# Fitting a nanobody to Cas2, one mutation at a time

The surface this nanobody covers on its target, the bacterial CRISPR-associated endoribonuclease Cas2 3, is a set of beta strands and neighbouring loops. It combines a patch of aliphatic and aromatic side chains with a stretch rich in charged ones.

Target sequence: MPYLIVTYDIAEERVNKVRKILKKYFMWVQNSVFEGEITEGKLLKCKLELEKVIDKEVDSVYFYSLENRLNYRKTVLGIEKEITGNIL

Starting nanobody: QVQLQESGGGLVQPGGSLRLSCAASGFTFRHSALSWVRQAPGEGREWVSVIFGAGGPTYYVDSVKGRFTIARDNVKNTLYLLMDSLKSDDTAVYYCAKDGPVVGDEPYFYWGQGTQVTVSS

This is the structural model for those sequences.
């Protein structure tokens, strides 16, 4: 069962709804960070709930899967802000 | 372009301390997850520690817990590994590593050139 770190950058008007959803699936660790083990089925449900609330054009939710705990994979729901800007 | 440059390695006696640095550029540092990875002679890479962005948590491999501290300076765009109580088993080339942007589904990491840490009597 994968262990995830979830970080997010969500506009203020939507952030409380996002926190409520994430609390159903993960442990709150600190500002803008949740974590925990989750099944693939529950992760899909979580992502579907988030999709109903976020604005994919401006909001980002990052999922870091710690399959070997430190050797992680990263996915994003919403815009990838690391490379935002079409100039690059 | 993503650039990572490690420094601070050297020769140290058992029980000694070192601070490794990784100067970073070419990406939004404060939001990035960053790692230290080491490779001892003749061995595969071992993930040592990770620090997540946006005030995220830190994680360590069991063999270094309580001895190593990962830290970041978001003003200087520099990642650190503070190593205390060094043992001969810590001898390795240490790399800083950053995951790539989410493009496609193949895992990708950017790596620095590495810095040698040698712990010997």
């Amino acid at each position: 069962m994968p262990y995830l770190i979830v970080t997010y950058d969500i506009a203020e008007e939507r952030v409380n709804k996002v926190r409520k959803i994430l609390k159903k699936y993960f442990m709150w660790v600190q500002n803008s960070v949740f974590e925990g083990e989750i099944t693939e089925g529950k992760l899909l449900k979580c992502k579907l709930e988030l999709e109903k609330v976020i604005d994919k054009e401006v909001d980002s939710v990052y999922f870091y899967s710690l399959e070997n705990r430190l050797n992680y994979r990263k996915t994003v729901l919403g815009i990838e802000k690391e490379i935002t800007g079409n100039i690059l | 372009q993503v650039q990572l440059q490690e420094s601070g390695g050297g020769l140290v006696q058992p029980g000694g301390s070192l601070r490794l640095s990784c100067a970073a550029s070419g990406f939004t540092f404060r939001h990035s997850a960053l790692s230290w990875v080491r490779q001892a002679p003749g061995e595969g890479r071992e993930w040592v520690s990770v620090i997540f962005g946006a005030g995220g948590p830190t994680y360590y491999v069991d063999s270094v817990k309580g001895r190593f501290t990962i830290a970041r300076d978001n003003v200087k765009n520099t990642l650190y590994l503070l190593m205390d109580s060094l043992k001969s088993d810590d001898t390795a080339v240490y790399y800083c590593a950053k995951d790539g942007p989410v493009v496609g589904d193949e895992p990708y990491f950017y790596w620095g050139q590495g810095t040698q840490v040698t712990v010997s009597s």

Residues are numbered sequentially along each chain, not by an antibody scheme. All structures here are computed, and every change in binding is a prediction rather than a measurement.

At the start, the binder's CDR2 loop lies over target I5, Y64, L66 and Y72, while its CDR3 runs along target Y72 to V76 and reaches E80, E82 and I83. Each step makes one mutation in the baseline, the best design so far.

Step 1. V102→I, in CDR3, leaves predicted affinity about the same. Isoleucine rests against target K74, T75 and V76 as valine does, though the backbone hydrogen bond to target E80 is gone. The extra carbon seems tolerated without adding anything, so valine stays.

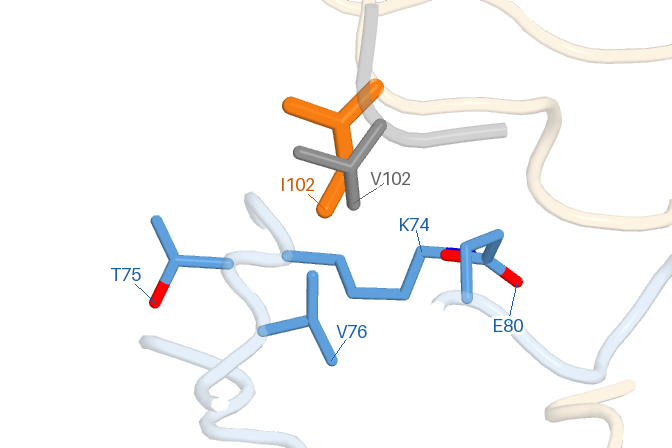
Binder V102→I, with the old side chain in gray, the new one in orange, and target K74, T75, V76 and E80 in blue. These views use one predicted model apiece and draw its polar contacts as dashes; a bond that most other predictions lack is treated as absent in the text.

Step 2. With D105→S, also in CDR3, computed binding is essentially unchanged. Either residue only grazes target R73, so there is little local contact to lose. Elsewhere, binder H31 and S32 gain hydrogen bonds to target D9 and E82 respectively, with no apparent net benefit. The baseline keeps aspartate.

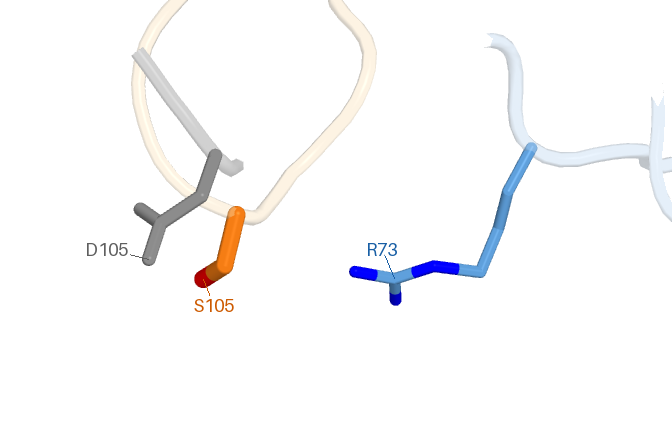
Binder D105→S beside target R73.

Step 3. Y59→E, in CDR2, is expected to reduce affinity. Tyrosine lies against target I5, L66 and L70 and hydrogen bonds to E35. The mutant cannot be placed reliably on the target, but a plausible explanation is that glutamate removes the ring from a hydrophobic patch and brings a negative charge near E35.

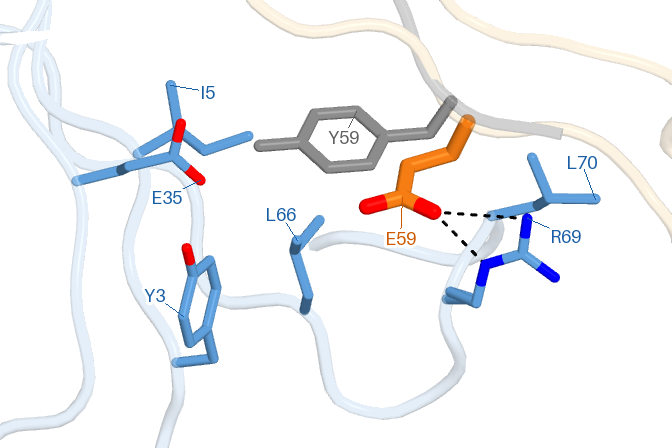
Binder Y59→E among target I5, E35, L66 and L70.

Step 4. F109→V shrinks a CDR3 side chain, and predicted affinity decreases. Phenylalanine sits against target Y72, whereas the valine variant has no dependable modelled arrangement. Valine is probably too short to replace the contact between the rings.

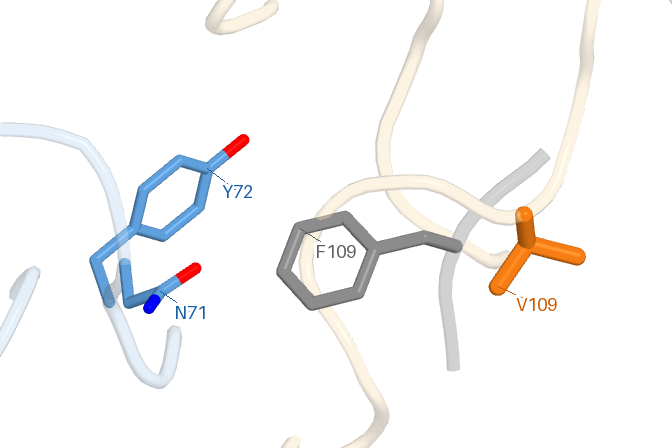
Binder F109→V near target N71 and Y72.

Step 5. P57→W, in CDR2, is predicted to destabilize the complex. Proline fits against target I5 and V33, and where the mutant would sit is uncertain. Tryptophan may be too bulky here, or the loop may need proline's rigidity. The starting design is still the baseline.

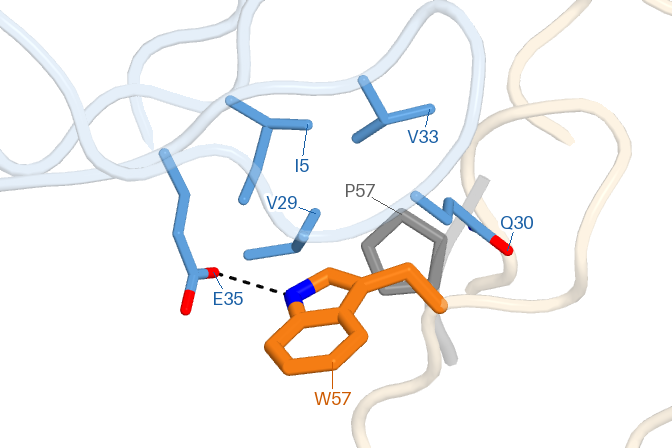
Binder P57→W with target I5, Q30 and V33.

Step 6. Y59→F removes a hydroxyl from CDR2, and computed binding goes up. The ring keeps target I5 and L66, trades L70 for Y3, and gives up the hydrogen bond to E35. Binder V102 also loses touch with target V76. This largely hydrophobic spot apparently values the ring more than the hydrogen bond, which may not repay the cost of taking a hydroxyl out of water. F59 joins the baseline.

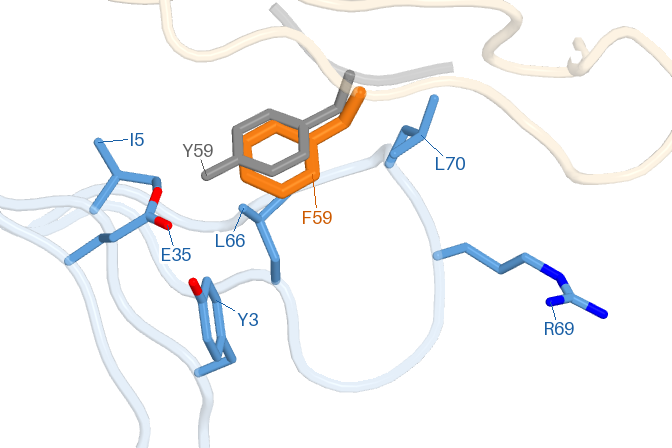
Binder Y59→F among target Y3, I5, E35, L66 and L70.

Step 7. After P101→R in CDR3, predicted affinity decreases. Proline lies against target E80 and I83, while arginine finds no lasting partner despite the acidic residues nearby. Binder H31 gains contact with target D9, but the backbone hydrogen bonds from binder G56 to target Q30 and binder G100 to target K74 disappear. Proline may help hold the loop in shape, and it stays.

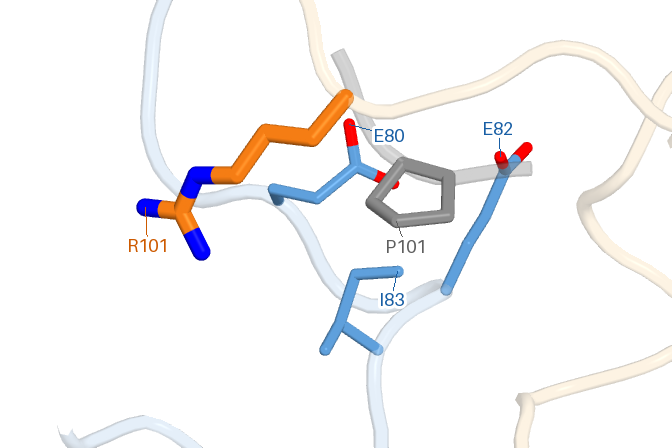
Binder P101→R near target E80, E82 and I83.

Step 8. F59→L, in CDR2, is expected to reduce affinity. Phenylalanine spans target Y3, I5 and L66, and the leucine variant yields no trustworthy model of the complex. Hydrophobicity alone seems insufficient: taken together, the substitutions here suggest a need for the reach and flat face of an aromatic ring.

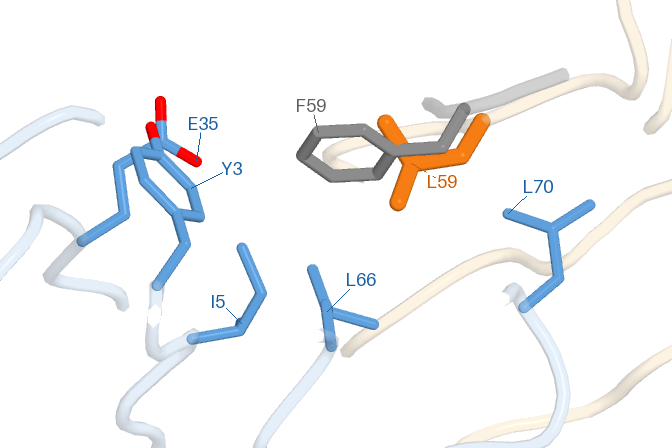
Binder F59→L with target Y3, I5 and L66.

Step 9. V102→S makes a CDR3 position polar, and computed binding goes down. In the current baseline valine touches only target K74. Serine keeps that contact, adds T75, and hydrogen bonds to E80 through both backbone and side chain. These gains do not explain the result, although binder P107 does lose its contact with target K74. Valine is retained.

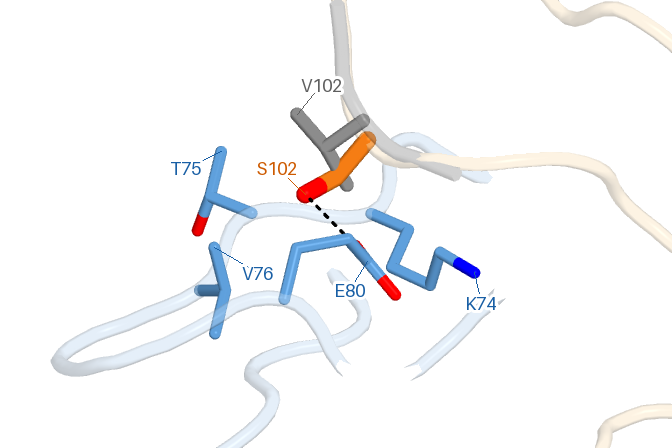
Binder V102→S beside target K74, T75, V76 and E80.

Step 10. F52→Y, in CDR2, is predicted to destabilize the complex severely. Phenylalanine nestles among target I5, Y64, L66 and Y72, and the tyrosine version cannot be positioned with confidence. The likely problem is that this hydrophobic cluster offers the added hydroxyl neither room nor a well-placed partner.

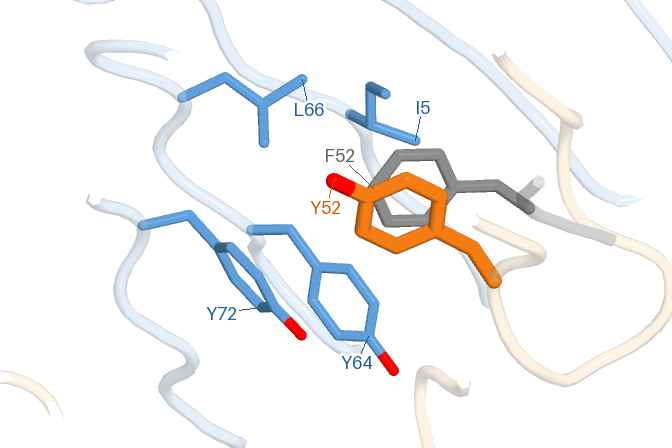
Binder F52→Y among target I5, Y64, L66 and Y72.

Step 11. With T28→K in CDR1, predicted affinity increases. Threonine has no consistent contact, whereas lysine forms a salt bridge with target D9 and lies against E82, to which it also hydrogen bonds backbone to backbone. Binder G26 now hydrogen bonds to target T84, and binder V2 meets target I83. Binder P101 lets go of I83, and binder G100 loses its bond to target K74. The new charge pair plausibly anchors CDR1 alongside this target loop, and K28 enters the baseline.

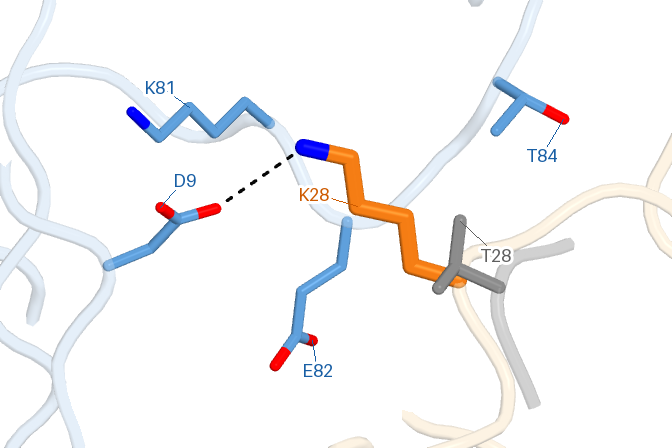
Binder T28→K with target D9, K81, E82 and T84.

Step 12. P107→S, in CDR3, sends computed binding sharply down. Proline presses against target Y72 and K74, while the serine variant has no reliable placement. Serine probably sacrifices both a nonpolar contact surface and a restraint on the loop's backbone.

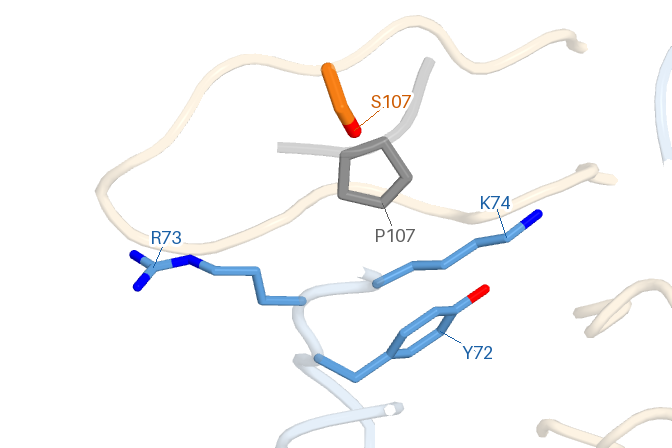
Binder P107→S beside target Y72, R73 and K74.

Step 13. D105→N removes a charge from CDR3 and is expected to reduce affinity. In this baseline, aspartate forms a salt bridge with target R73 and a backbone hydrogen bond with K74. Asparagine holds neither, and binder E106 also loses its salt bridge to R73. The contrast with the harmless serine of step 2 may reflect context, since D105 was then hardly engaged. Aspartate stays.

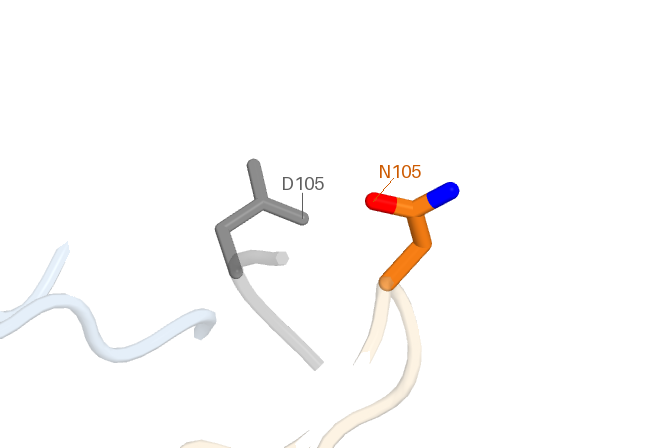
Binder D105→N, with the old binder laid onto the new pose and no target residue close enough to draw.

Step 14. K28→Y puts an aromatic ring in CDR1, and predicted affinity decreases steeply. Tyrosine only brushes target K81 and E82, with no salt bridge to D9. The contacts of binder V2 and G26 with target I83 and T84 vanish too, though binder P57 regains target V33. This supports the idea of lysine as an anchor for its neighbours.

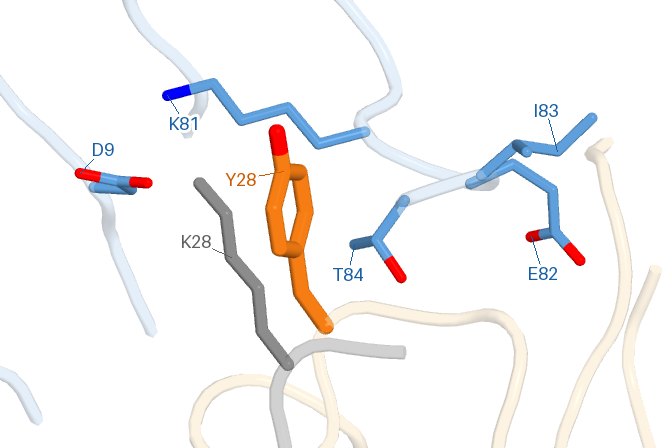
Binder K28→Y near target D9, K81, E82, I83 and T84.

Step 15. V102→F, in CDR3, is expected to reduce affinity greatly. Phenylalanine touches target K74 just as valine does, and the losses appear elsewhere: binder V2 leaves target I83, binder K28 loses its salt bridge to target D9, and binder F52 parts from target Y72. Accommodating the large ring may shift the whole binder.

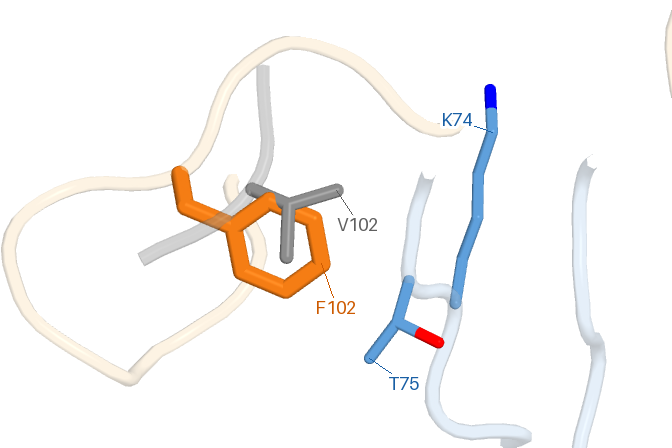
Binder V102→F beside target K74 and T75.

Step 16. After K28→L in CDR1, computed binding goes down. Leucine merely skims target K81 and E82, lacking both the salt bridge to D9 and the backbone bond to E82. Binder D105 also stops resting against target R73. A hydrocarbon side chain apparently cannot stand in for lysine's length and charge, so K28 remains.

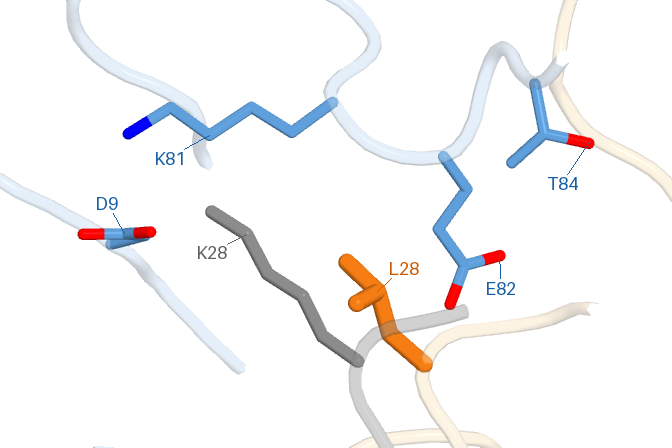
Binder K28→L near target D9, K81, E82 and T84.

Step 17. F109→W, in CDR3, is predicted to stabilize the complex. Tryptophan sits against target Y72, as phenylalanine does, so no new partner accounts for the gain. Its broader ring may cover the tyrosine more fully, which would also fit the poorer showing of valine. W109 is carried into the baseline.

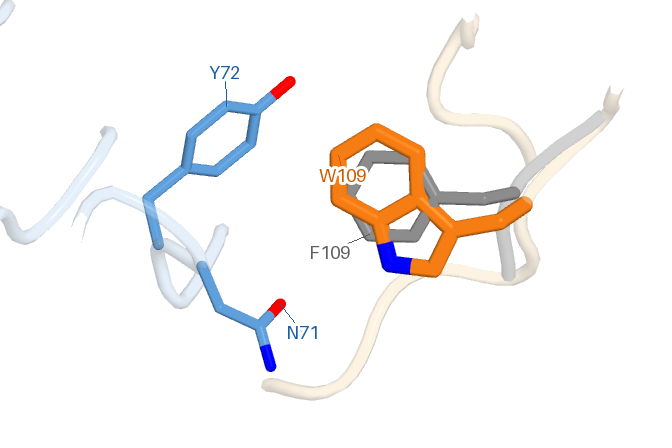
Binder F109→W near target N71 and Y72.

Step 18. F52→E brings a charge into CDR2, and predicted affinity decreases sharply. The mutant has no dependable bound structure to compare with phenylalanine's seat among target I5, Y64, L66 and Y72. Burying a carboxylate there would probably be costly, and as with tyrosine, added polarity seems unwelcome. F52 is kept.

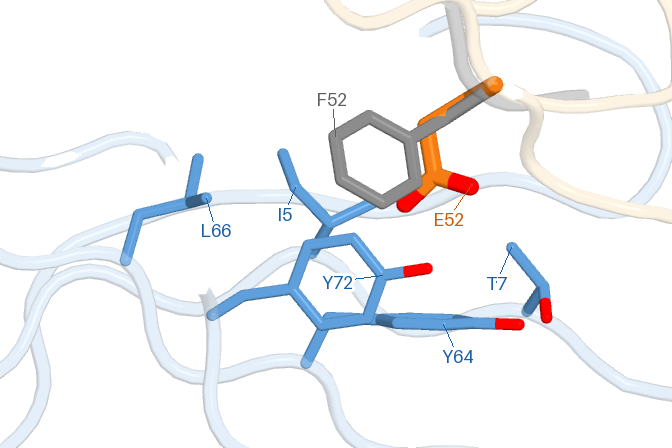
Binder F52→E, with the variant laid onto the earlier design's pose, among target I5, Y64, L66 and Y72.

The best design is the one from step 17, carrying T28→K, Y59→F and F109→W. Its predicted binding is far better than that of the starting nanobody, and its interface is modelled with moderate confidence.

Final nanobody: QVQLQESGGGLVQPGGSLRLSCAASGFKFRHSALSWVRQAPGEGREWVSVIFGAGGPTFYVDSVKGRFTIARDNVKNTLYLLMDSLKSDDTAVYYCAKDGPVVGDEPYWYWGQGTQVTVSS

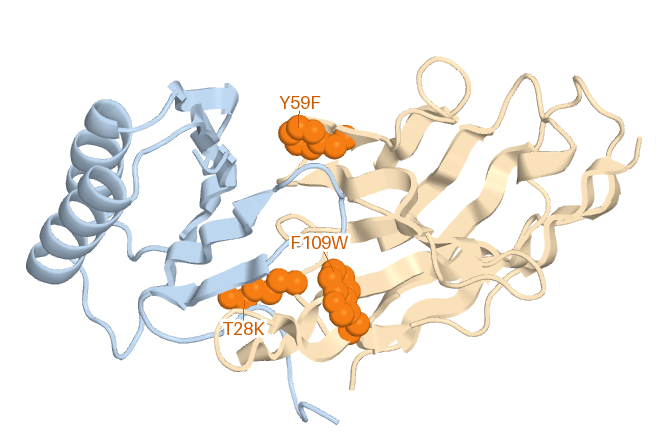
The whole final complex, with the target in pale blue, the binder in pale orange, and side chains that differ from the start as orange spheres.

Against this target, the predictions favor aromatic rings over the hydrophobic patch: phenylalanine at binder position 52 among target I5, Y64, L66 and Y72, phenylalanine at 59 against I5 and L66, and tryptophan at 109 against Y72. Around that patch they favor matched charges, with binder K28 reaching target D9 and binder D105 meeting target R73. Salt bridges from binder K98 to target E82 and binder D99 to target K74 appear in both the starting and final models, though no mutation tests them.

The predictions also favor keeping the binder's prolines at 57, 101 and 107, and a modest branched side chain, valine or isoleucine, at 102. They count against a hydroxyl or negative charge at 52 or 59, loss of the ring at 59 or 109, an uncharged residue at 28, and either a small polar side chain or a bulky ring at 102.